The target is a 4Fe-4S ferredoxin-type domain-containing protein, or possibly one domain of it. Its binding site is made mostly of loops, with a short stretch of strand, and the binder is a nanobody of 114 residues.

Target sequence: MKIKEKFAYWKGVPREEIEWHPTIDETKCVGCGMCATSCGREVFGYNFENNKSYVANPYHCMVGCTSCESWCIYHAISFPDKEKVRDFIKRKNILEKAKKELKEKFKQK

Starting nanobody: QVQLQESGGGLVQAGGSLRLSCAASGSISYDNPMGWYRQAPGKQREFVAISHLELEMYAGSVKGRFTISRDNAKNTVYLQMNSLEPEDTAVYYCNVIDGRDYYWGQGTQVTVSA

Structure prediction before any mutation:
């Protein structure tokens, strides 16, 4: 599946270039549906045949978001090391992009 | 610490039934998940059923055939296994979850012959 257009970029970078999304350990997932019903970016689907959540749209996940890990009381959800996101921010000139957006967002000269 | 004692495994013909029991000792509250996992030879341990906060959740492969129940006064969980198939052959493990800690029993063998 292709990324929905509203989620396709993060700070001007194609979202697919950033490997940040949840992984579900199927041996721990009990099929409670908490992640699939709570994520507002449609990252998760639910398979009613095997009663498990799955990651349907990994690149819909907001870069750096870990909310679903906190919701999963069975500890079936994991994420990459957050330092990889920090390294990406340093290497890809993300701070410069943020400074430009700041001026536009608050209409500064 | 939590210690778990499973019982009820055995050999049964396809279509038959078995009832597993697991008693927990130690500090277990009603809001600790208790359940069952299984591991067939050469496969990963997989989720079977869990009882938590008055909810029962099942793996898709056992839904409708297996029933988990729990006696909180005895800290005991049960797994009624009906309509058993050869694919249900595995070592069945009782499980209690406390935070991030998964506690396991020694396992009980269930063998379903064709």
């Amino acid at each position: 599946m292709k990324i929905k257009e509203k989620f396709a970029y993060w700070k001007g970078v194609p979202r697919e270039e950033i490997e940040w999304h949840p992984t579900i350990d199927e041996t721990k997932c009990v099929g409670c549906g908490m992640c699939a019903t709570s994520c507002g970016r449609e990252v998760f689907g639910y398979n009613f045949e095997n009663n498990k959540s799955y990651v349907a749209n990994p690149y819909h996940c907001m870069v750096g978001c870990t909310s679903c890990e906190s919701w999963c009381i069975y500890h079936a959800i994991s994420f990459p090391d957050k330092e990889k996101v920090r390294d990406f921010i340093k290497r890809k000139n993300i701070l410069e992009k943020a400074k430009k957006e700041l001026k536009e967002k608050f209409k500064q000269k | 610490q939590v210690q778990l004692q499973e019982s009820g495994g055995g050999l049964v013909q396809a279509g038959g039934s078995l009832r597993l029991s697991c008693a927990a000792s130690g500090s277990i509250s009603y809001d600790n998940p208790m359940g069952w996992y299984r591991q067939a030879p050469g496969k990963q341990r997989e989720f079977v059923a869990i009882s938590h906060l008055e909810l029962e959740m099942y793996a898709g492969s056992v839904k409708g055939r297996f029933t988990i129940s729990r006696d909180n006064a005895k800290n005991t969980v049960y797994l009624q296994m009906n309509s058993l198939e050869p694919e249900d052959t595995a070592v069945y493990y009782c499980n209690v979850i406390d935070g991030r800690d998964y506690y396991w029993g020694q396992g009980t063998q269930v063998t379903v012959s064709a």

Residues are numbered sequentially along each chain, not by an antibody scheme. At the start, the binder's Pro33, Ile50 and His52 gather around target Tyr74, while its Phe47, Ile50 and Met57 cover target Val30. The binder's CDR3 loop reaches target Lys28, Tyr74 and His75, and the backbone of its Tyr58 and Gly60 hydrogen-bonds to target Asn51 and Asn50, respectively.

Every structure and effect on binding here is computed, so each is a plausible guess rather than a measurement. Each candidate is made from the running best and compared with it.

## Candidate 1: Gly99Arg

Gly99, in the binder's CDR3, hydrogen-bonds through its backbone to target His75. What is the predicted verdict on Gly99Arg?

Indifferent, with no real change in modelled binding. Arginine keeps the same bond and adds no contact, which may be why the extra side chain brings no benefit. The starting design remains the running best.

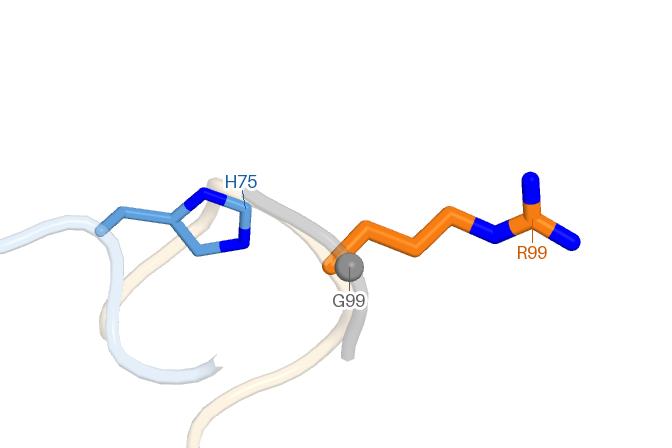
Gly99Arg beside target His75, with the old side chain in gray, the new one in orange and the target in blue. Dashes in these pictures mark polar contacts in a single prediction; the discussion ignores those that don't recur across predictions.

## Candidate 2: Tyr102Glu

The binder's Tyr102, also in CDR3, rests against target Lys28 and hydrogen-bonds to the backbone of target Tyr74. Does Tyr102Glu help or harm predicted binding?

It helps, and this candidate becomes the running best. Glutamate forms a salt bridge with target Lys28 and both touches and hydrogen-bonds to target His75. Elsewhere, binder Phe47 gains a backbone hydrogen bond with target Thr27, binder Ile97 meets target Tyr74, and binder Arg100 eases away from His75. A negative charge probably suits this spot between a lysine and a histidine.

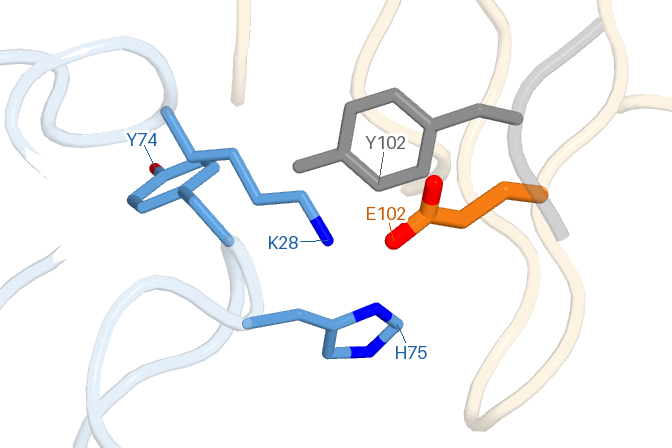
Tyr102Glu with target Lys28, Tyr74 and His75.

## Candidate 3: Glu102Met

The binder's new Glu102 pairs with target Lys28 and hydrogen-bonds to target His75. Should we expect Glu102Met to leave binding intact, or change it?

Expect a change for the worse. Methionine still lies against His75, but the salt bridge and hydrogen bond are gone, and binder Gln44 loses touch with target Thr27. Nonpolar contact alone seems a poor substitute for the carboxylate, so Glu102 stays.

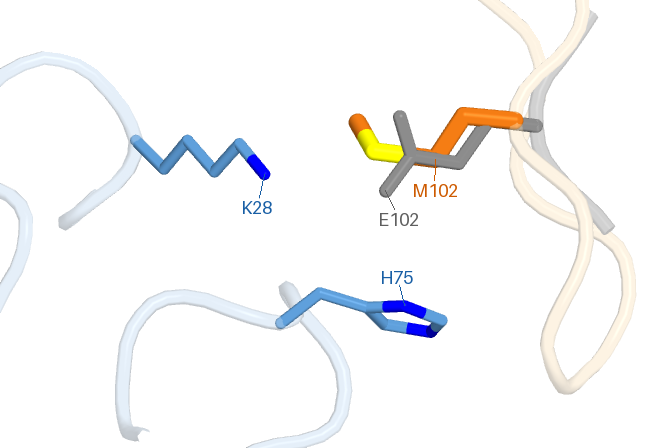
Glu102Met with target Lys28 and His75.

## Candidate 4: Met57Leu

Met57, in the binder's CDR2, lies across target Val30 and Cys32. Is Met57Leu predicted to be affinity-enhancing, affinity-reducing or neutral?

Affinity-reducing, in the model, so Met57 is kept. Leucine touches the same target residues, and the contacts therefore do not explain the loss. Methionine's flexible, unbranched chain may simply follow this hydrophobic surface more closely.

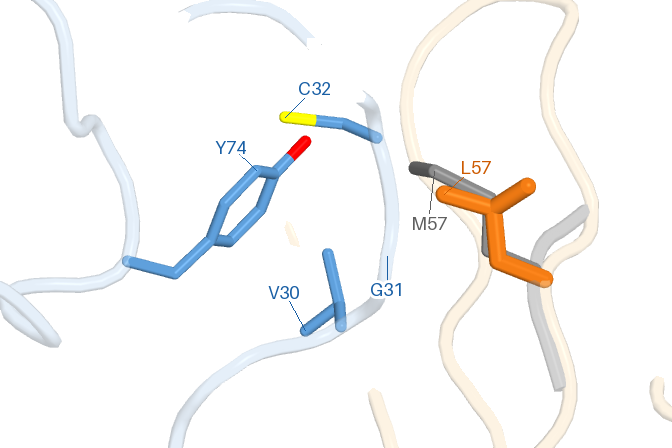
Met57Leu with target Val30, Gly31, Cys32 and Tyr74.

## Candidate 5: Arg100Leu

In the running best, CDR3 residue Arg100 only grazes target His75. Is the binder predicted to be weaker or stronger with Arg100Leu?

Weaker, and the change is dropped. Leucine makes equally little contact with His75, so no lost interaction accounts for the result. One possibility is that a hydrophobic side chain is poorly placed where the target offers it so little cover.

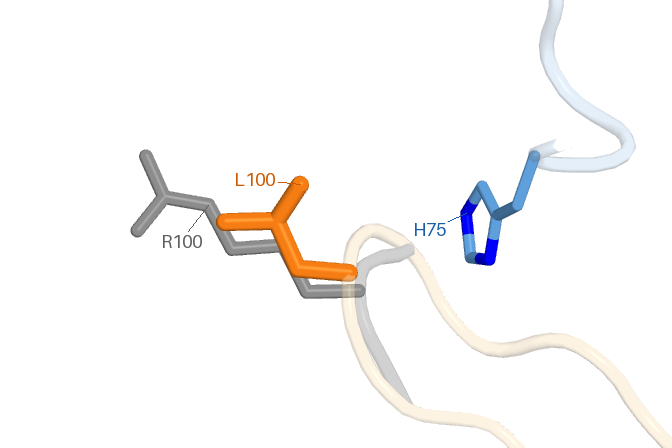
Arg100Leu near target His75.

## Candidate 6: Arg100Phe

Arg100Phe puts an aromatic ring in place of the same binder arginine at the fringe of target His75. True or false: this is predicted to cost some binding?

True, modelled binding falls, and Arg100 stays. Phenylalanine hardly reaches His75, and binder Gln44 parts from target Thr27. Since both hydrophobic replacements fare worse, this position may prefer a polar or charged side chain.

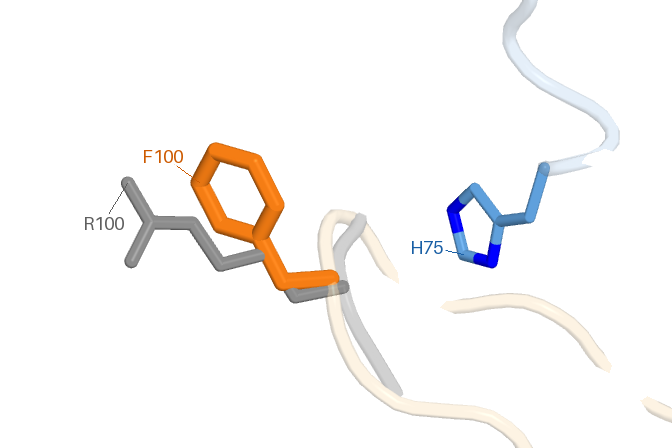
Arg100Phe near target His75.

## Candidate 7: Gly99Asn

Binder Gly99 still holds target His75 by a backbone hydrogen bond. What verdict does the prediction give Gly99Asn?

Unfavorable, with much weaker binding expected, so glycine remains. Asparagine keeps the bond, and His75 even gains a contact with binder Ile97 and a hydrogen bond to the backbone of binder Asp98. These additions do not explain the drop. The loop may favor a shape that glycine adopts more easily.

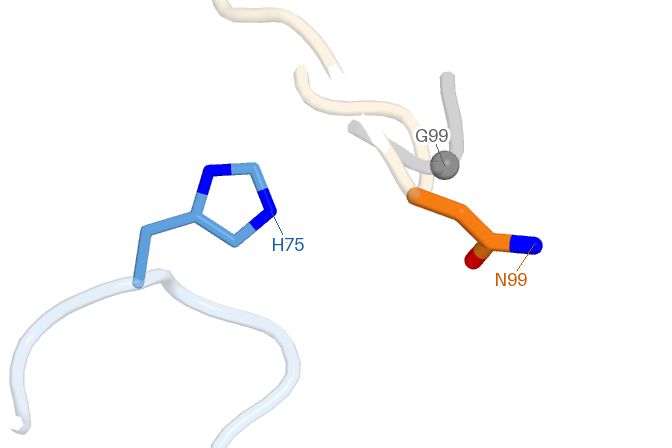
Gly99Asn beside target His75.

## Candidate 8: Ile97Leu

Ile97, in the binder's CDR3, sits against target Tyr74. Does Ile97Leu, a swap between isomers, help or harm modelled binding?

It harms it greatly and is not kept. Leucine still meets Tyr74, but binder Glu102 loses its hydrogen bond and close contact with target His75, which binder Arg100 now touches. Binder His52 also leaves target Ile73. Moving the side chain's branch point appears to unsettle the neighboring interactions.

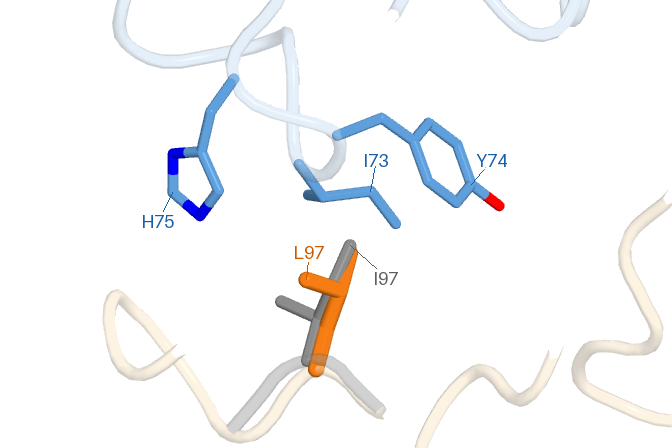
Ile97Leu with target Ile73, Tyr74 and His75.

## Candidate 9: Glu102Lys

Glu102Lys reverses the charge of the binder residue that engages target Lys28 and His75. Should we expect binding to hold steady or to shift?

Expect a large shift for the worse. The model can no longer place the binder reliably, so there are no new contacts to describe. Repulsion between the new lysine and target Lys28 is a likely cause, consistent with glutamate also outdoing uncharged tyrosine and methionine here. Glu102 is retained.

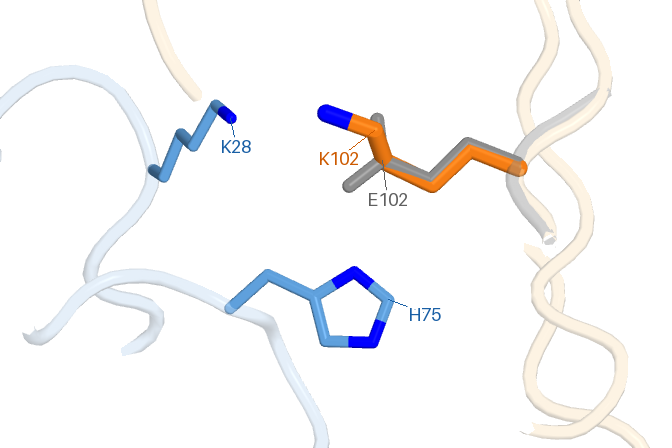
Glu102Lys laid onto the earlier design's pose, with target Lys28 and His75.

## Candidate 10: Ala59Thr

Ala59, in the binder's CDR2, only brushes target Asn50 and Asn51. Does the prediction class Ala59Thr as affinity-enhancing, affinity-reducing or neutral?

Predicted affinity is enhanced, and the running best now carries Ala59Thr + Tyr102Glu. Threonine forms a hydrogen bond with target Lys52, while binder Gln44 loses its contact with target Thr27. The gain probably comes from giving the lysine a polar partner with little added bulk.

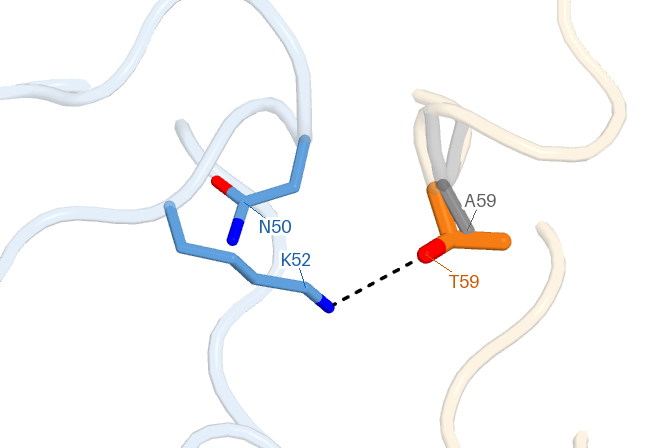
Ala59Thr with target Asn50 and Lys52.

## Candidate 11: Tyr58Leu

Next door in CDR2, binder Tyr58 hydrogen-bonds to target Asn51 through its backbone. Is modelled binding weaker or stronger with Tyr58Leu?

Weaker, so Tyr58 stays. The backbone bond survives, but binder Met57 shifts from target Val30 and Cys32 to target Gly31 and Asn51, and binder Thr59 loses its bond to target Lys52. The tyrosine ring may help hold its neighbors in position.

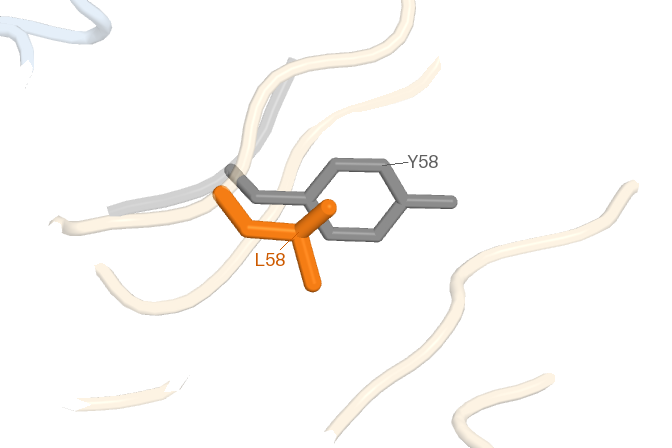
Tyr58Leu, with no target residue close enough to be drawn.

## Candidate 12: Gly99Arg

Gly99Arg returns, now in a binder carrying Thr59 and Glu102, where glycine's backbone still bonds to target His75. True or false: the change is expected to cost some binding?

True, predicted binding declines, and the change is set aside. Arginine preserves the backbone bond, so the contacts offer no explanation. A change that is neutral in the starting design can evidently carry a cost once other positions differ.

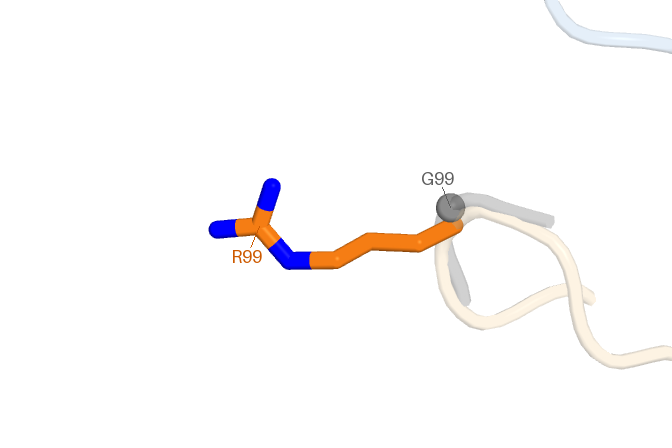
Gly99Arg, with no target residue near enough to appear.

## Candidate 13: Thr59Leu

The binder's Thr59 hydrogen-bonds to target Lys52. What is the computed verdict on Thr59Leu?

Unfavorable, with far weaker predicted binding, so threonine is kept. Leucine scarcely touches Lys52, and the backbone bond between binder Gly60 and target Asn50 disappears. Binder Met57 also trades target Cys32 for Gly31 and Asn51. Leucine has no hydroxyl to offer, and its bulk probably displaces this stretch of the binder.

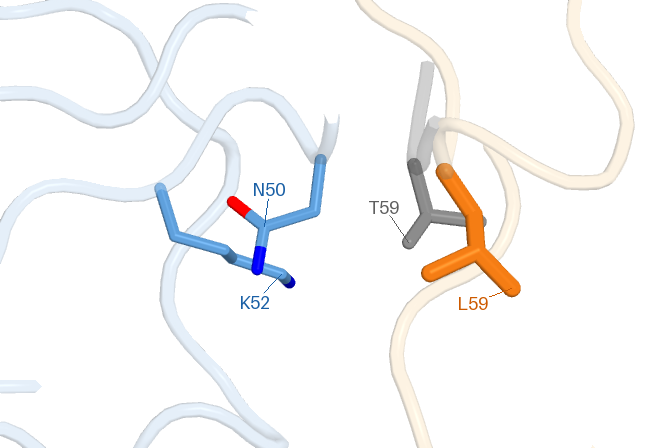
Thr59Leu with target Asn50 and Lys52.

## Candidate 14: Gly99Tyr

Gly99Tyr adds an aromatic ring where the binder's backbone bonds to target His75. Is it predicted to help or harm binding?

It harms predicted binding severely, and Gly99 stays. Tyrosine finds no lasting contact with the target, and binder Glu102 loses its own hydrogen bond to His75. The position seems best suited to glycine, with long, flexible arginine perhaps easier to accommodate than asparagine or tyrosine.

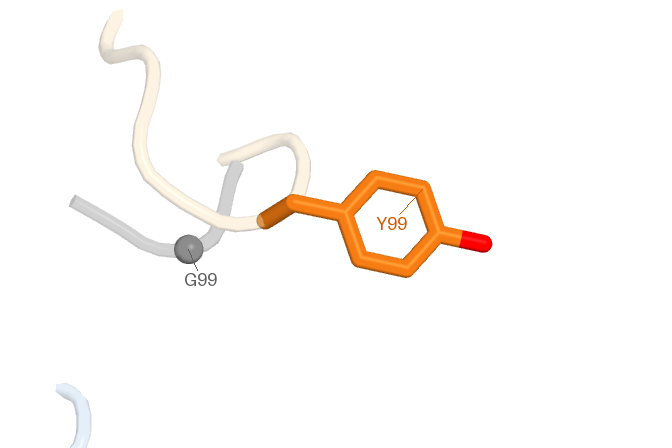
Gly99Tyr, with no target residue within drawing range.

## Candidate 15: Thr59Tyr

Thr59Tyr replaces the binder's hydrogen-bonding partner for target Lys52 with another hydroxyl-bearing residue. Should we expect it to leave binding intact, or change it?

Expect it to make binding much worse, so Thr59 remains. Tyrosine leans against Lys52 without the hydrogen bond. Binder Glu46 loses contact with target Thr27, as does binder His52 with target Ile73. A hydroxyl apparently serves here only on a side chain short enough to position it.

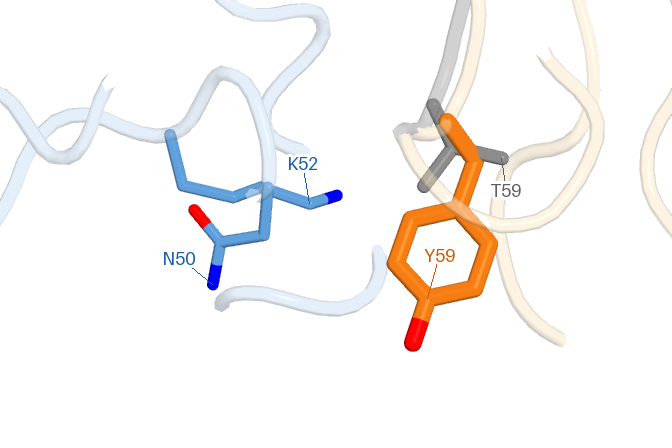
Thr59Tyr with target Asn50 and Lys52.

## Candidate 16: Ile97His

Binder Ile97 presents a nonpolar surface to target Tyr74. In the model, does Ile97His enhance affinity, reduce it or leave it alone?

It reduces modelled affinity and is not carried forward. Histidine still touches Tyr74, but binder Gly99 and Glu102 both lose their hydrogen bonds to target His75, and binder His52 slips off target Ile73. As with leucine, reaching Tyr74 seems insufficient without isoleucine's particular shape.

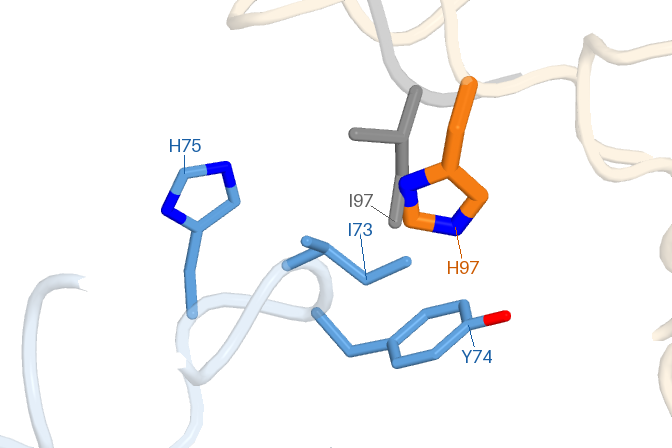
Ile97His with target Ile73, Tyr74 and His75.

## Candidate 17: Pro33Val

Pro33, in the binder's CDR1, nestles against target Tyr74. Is the binder with Pro33Val predicted to be weaker or stronger?

Far weaker, so proline stays. No dependable bound arrangement emerges, which leaves valine's contacts unknown. Proline's ring may both fit the tyrosine and restrain the binder's backbone in a way that valine cannot.

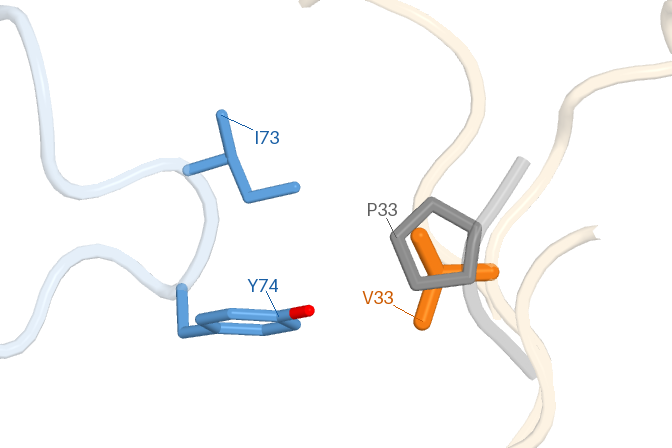
Pro33Val with target Ile73 and Tyr74.

## The overall best design

The best design is candidate 10, carrying Ala59Thr + Tyr102Glu. It is predicted to bind far better than the starting nanobody, although confidence in its modelled interface is only moderate.

Final sequence: QVQLQESGGGLVQAGGSLRLSCAASGSISYDNPMGWYRQAPGKQREFVAISHLELEMYTGSVKGRFTISRDNAKNTVYLQMNSLEPEDTAVYYCNVIDGRDEYWGQGTQVTVSA

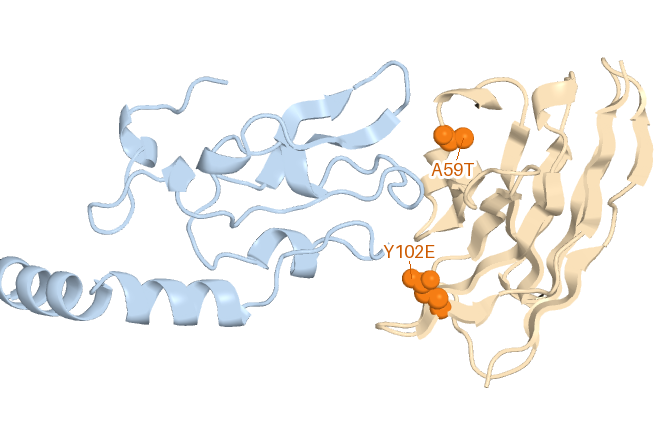
The whole final complex, with the target in pale blue, the binder in pale orange and the side chains of Ala59Thr + Tyr102Glu as orange spheres.

## What this target wants from a binder

The predictions favor closely fitted, largely nonpolar contacts around target Tyr74 and Val30. On the binder, that means proline at 33 and isoleucine at 97 against Tyr74, and methionine at 57 across Val30 and Cys32. Binder Phe47, Ile50 and His52 share this surface, with His52 hydrogen-bonding to Tyr74, but no candidate tests them.

Around that core, the predictions favor well-placed polar groups. Binder position 59 does best with a small hydrogen-bonding side chain, threonine, facing target Lys52. Position 102 does best with glutamate near target Lys28 and His75. The final model retains its hydrogen bond to His75 but does not show the earlier salt bridge, so that pairing is less certain. Backbone hydrogen bonds from binder Phe47, Tyr58, Gly60 and Gly99 add support, and tyrosine at 58, glycine at 99 and arginine at 100 are worth keeping despite little or no side-chain contact.

The predictions disfavor a positive charge at binder position 102, bulky residues at 59, added side chains at 99 and hydrophobic replacements at 100. They also caution against seemingly mild swaps such as Met57Leu and Ile97Leu, which touch the same target residues yet weaken modelled binding.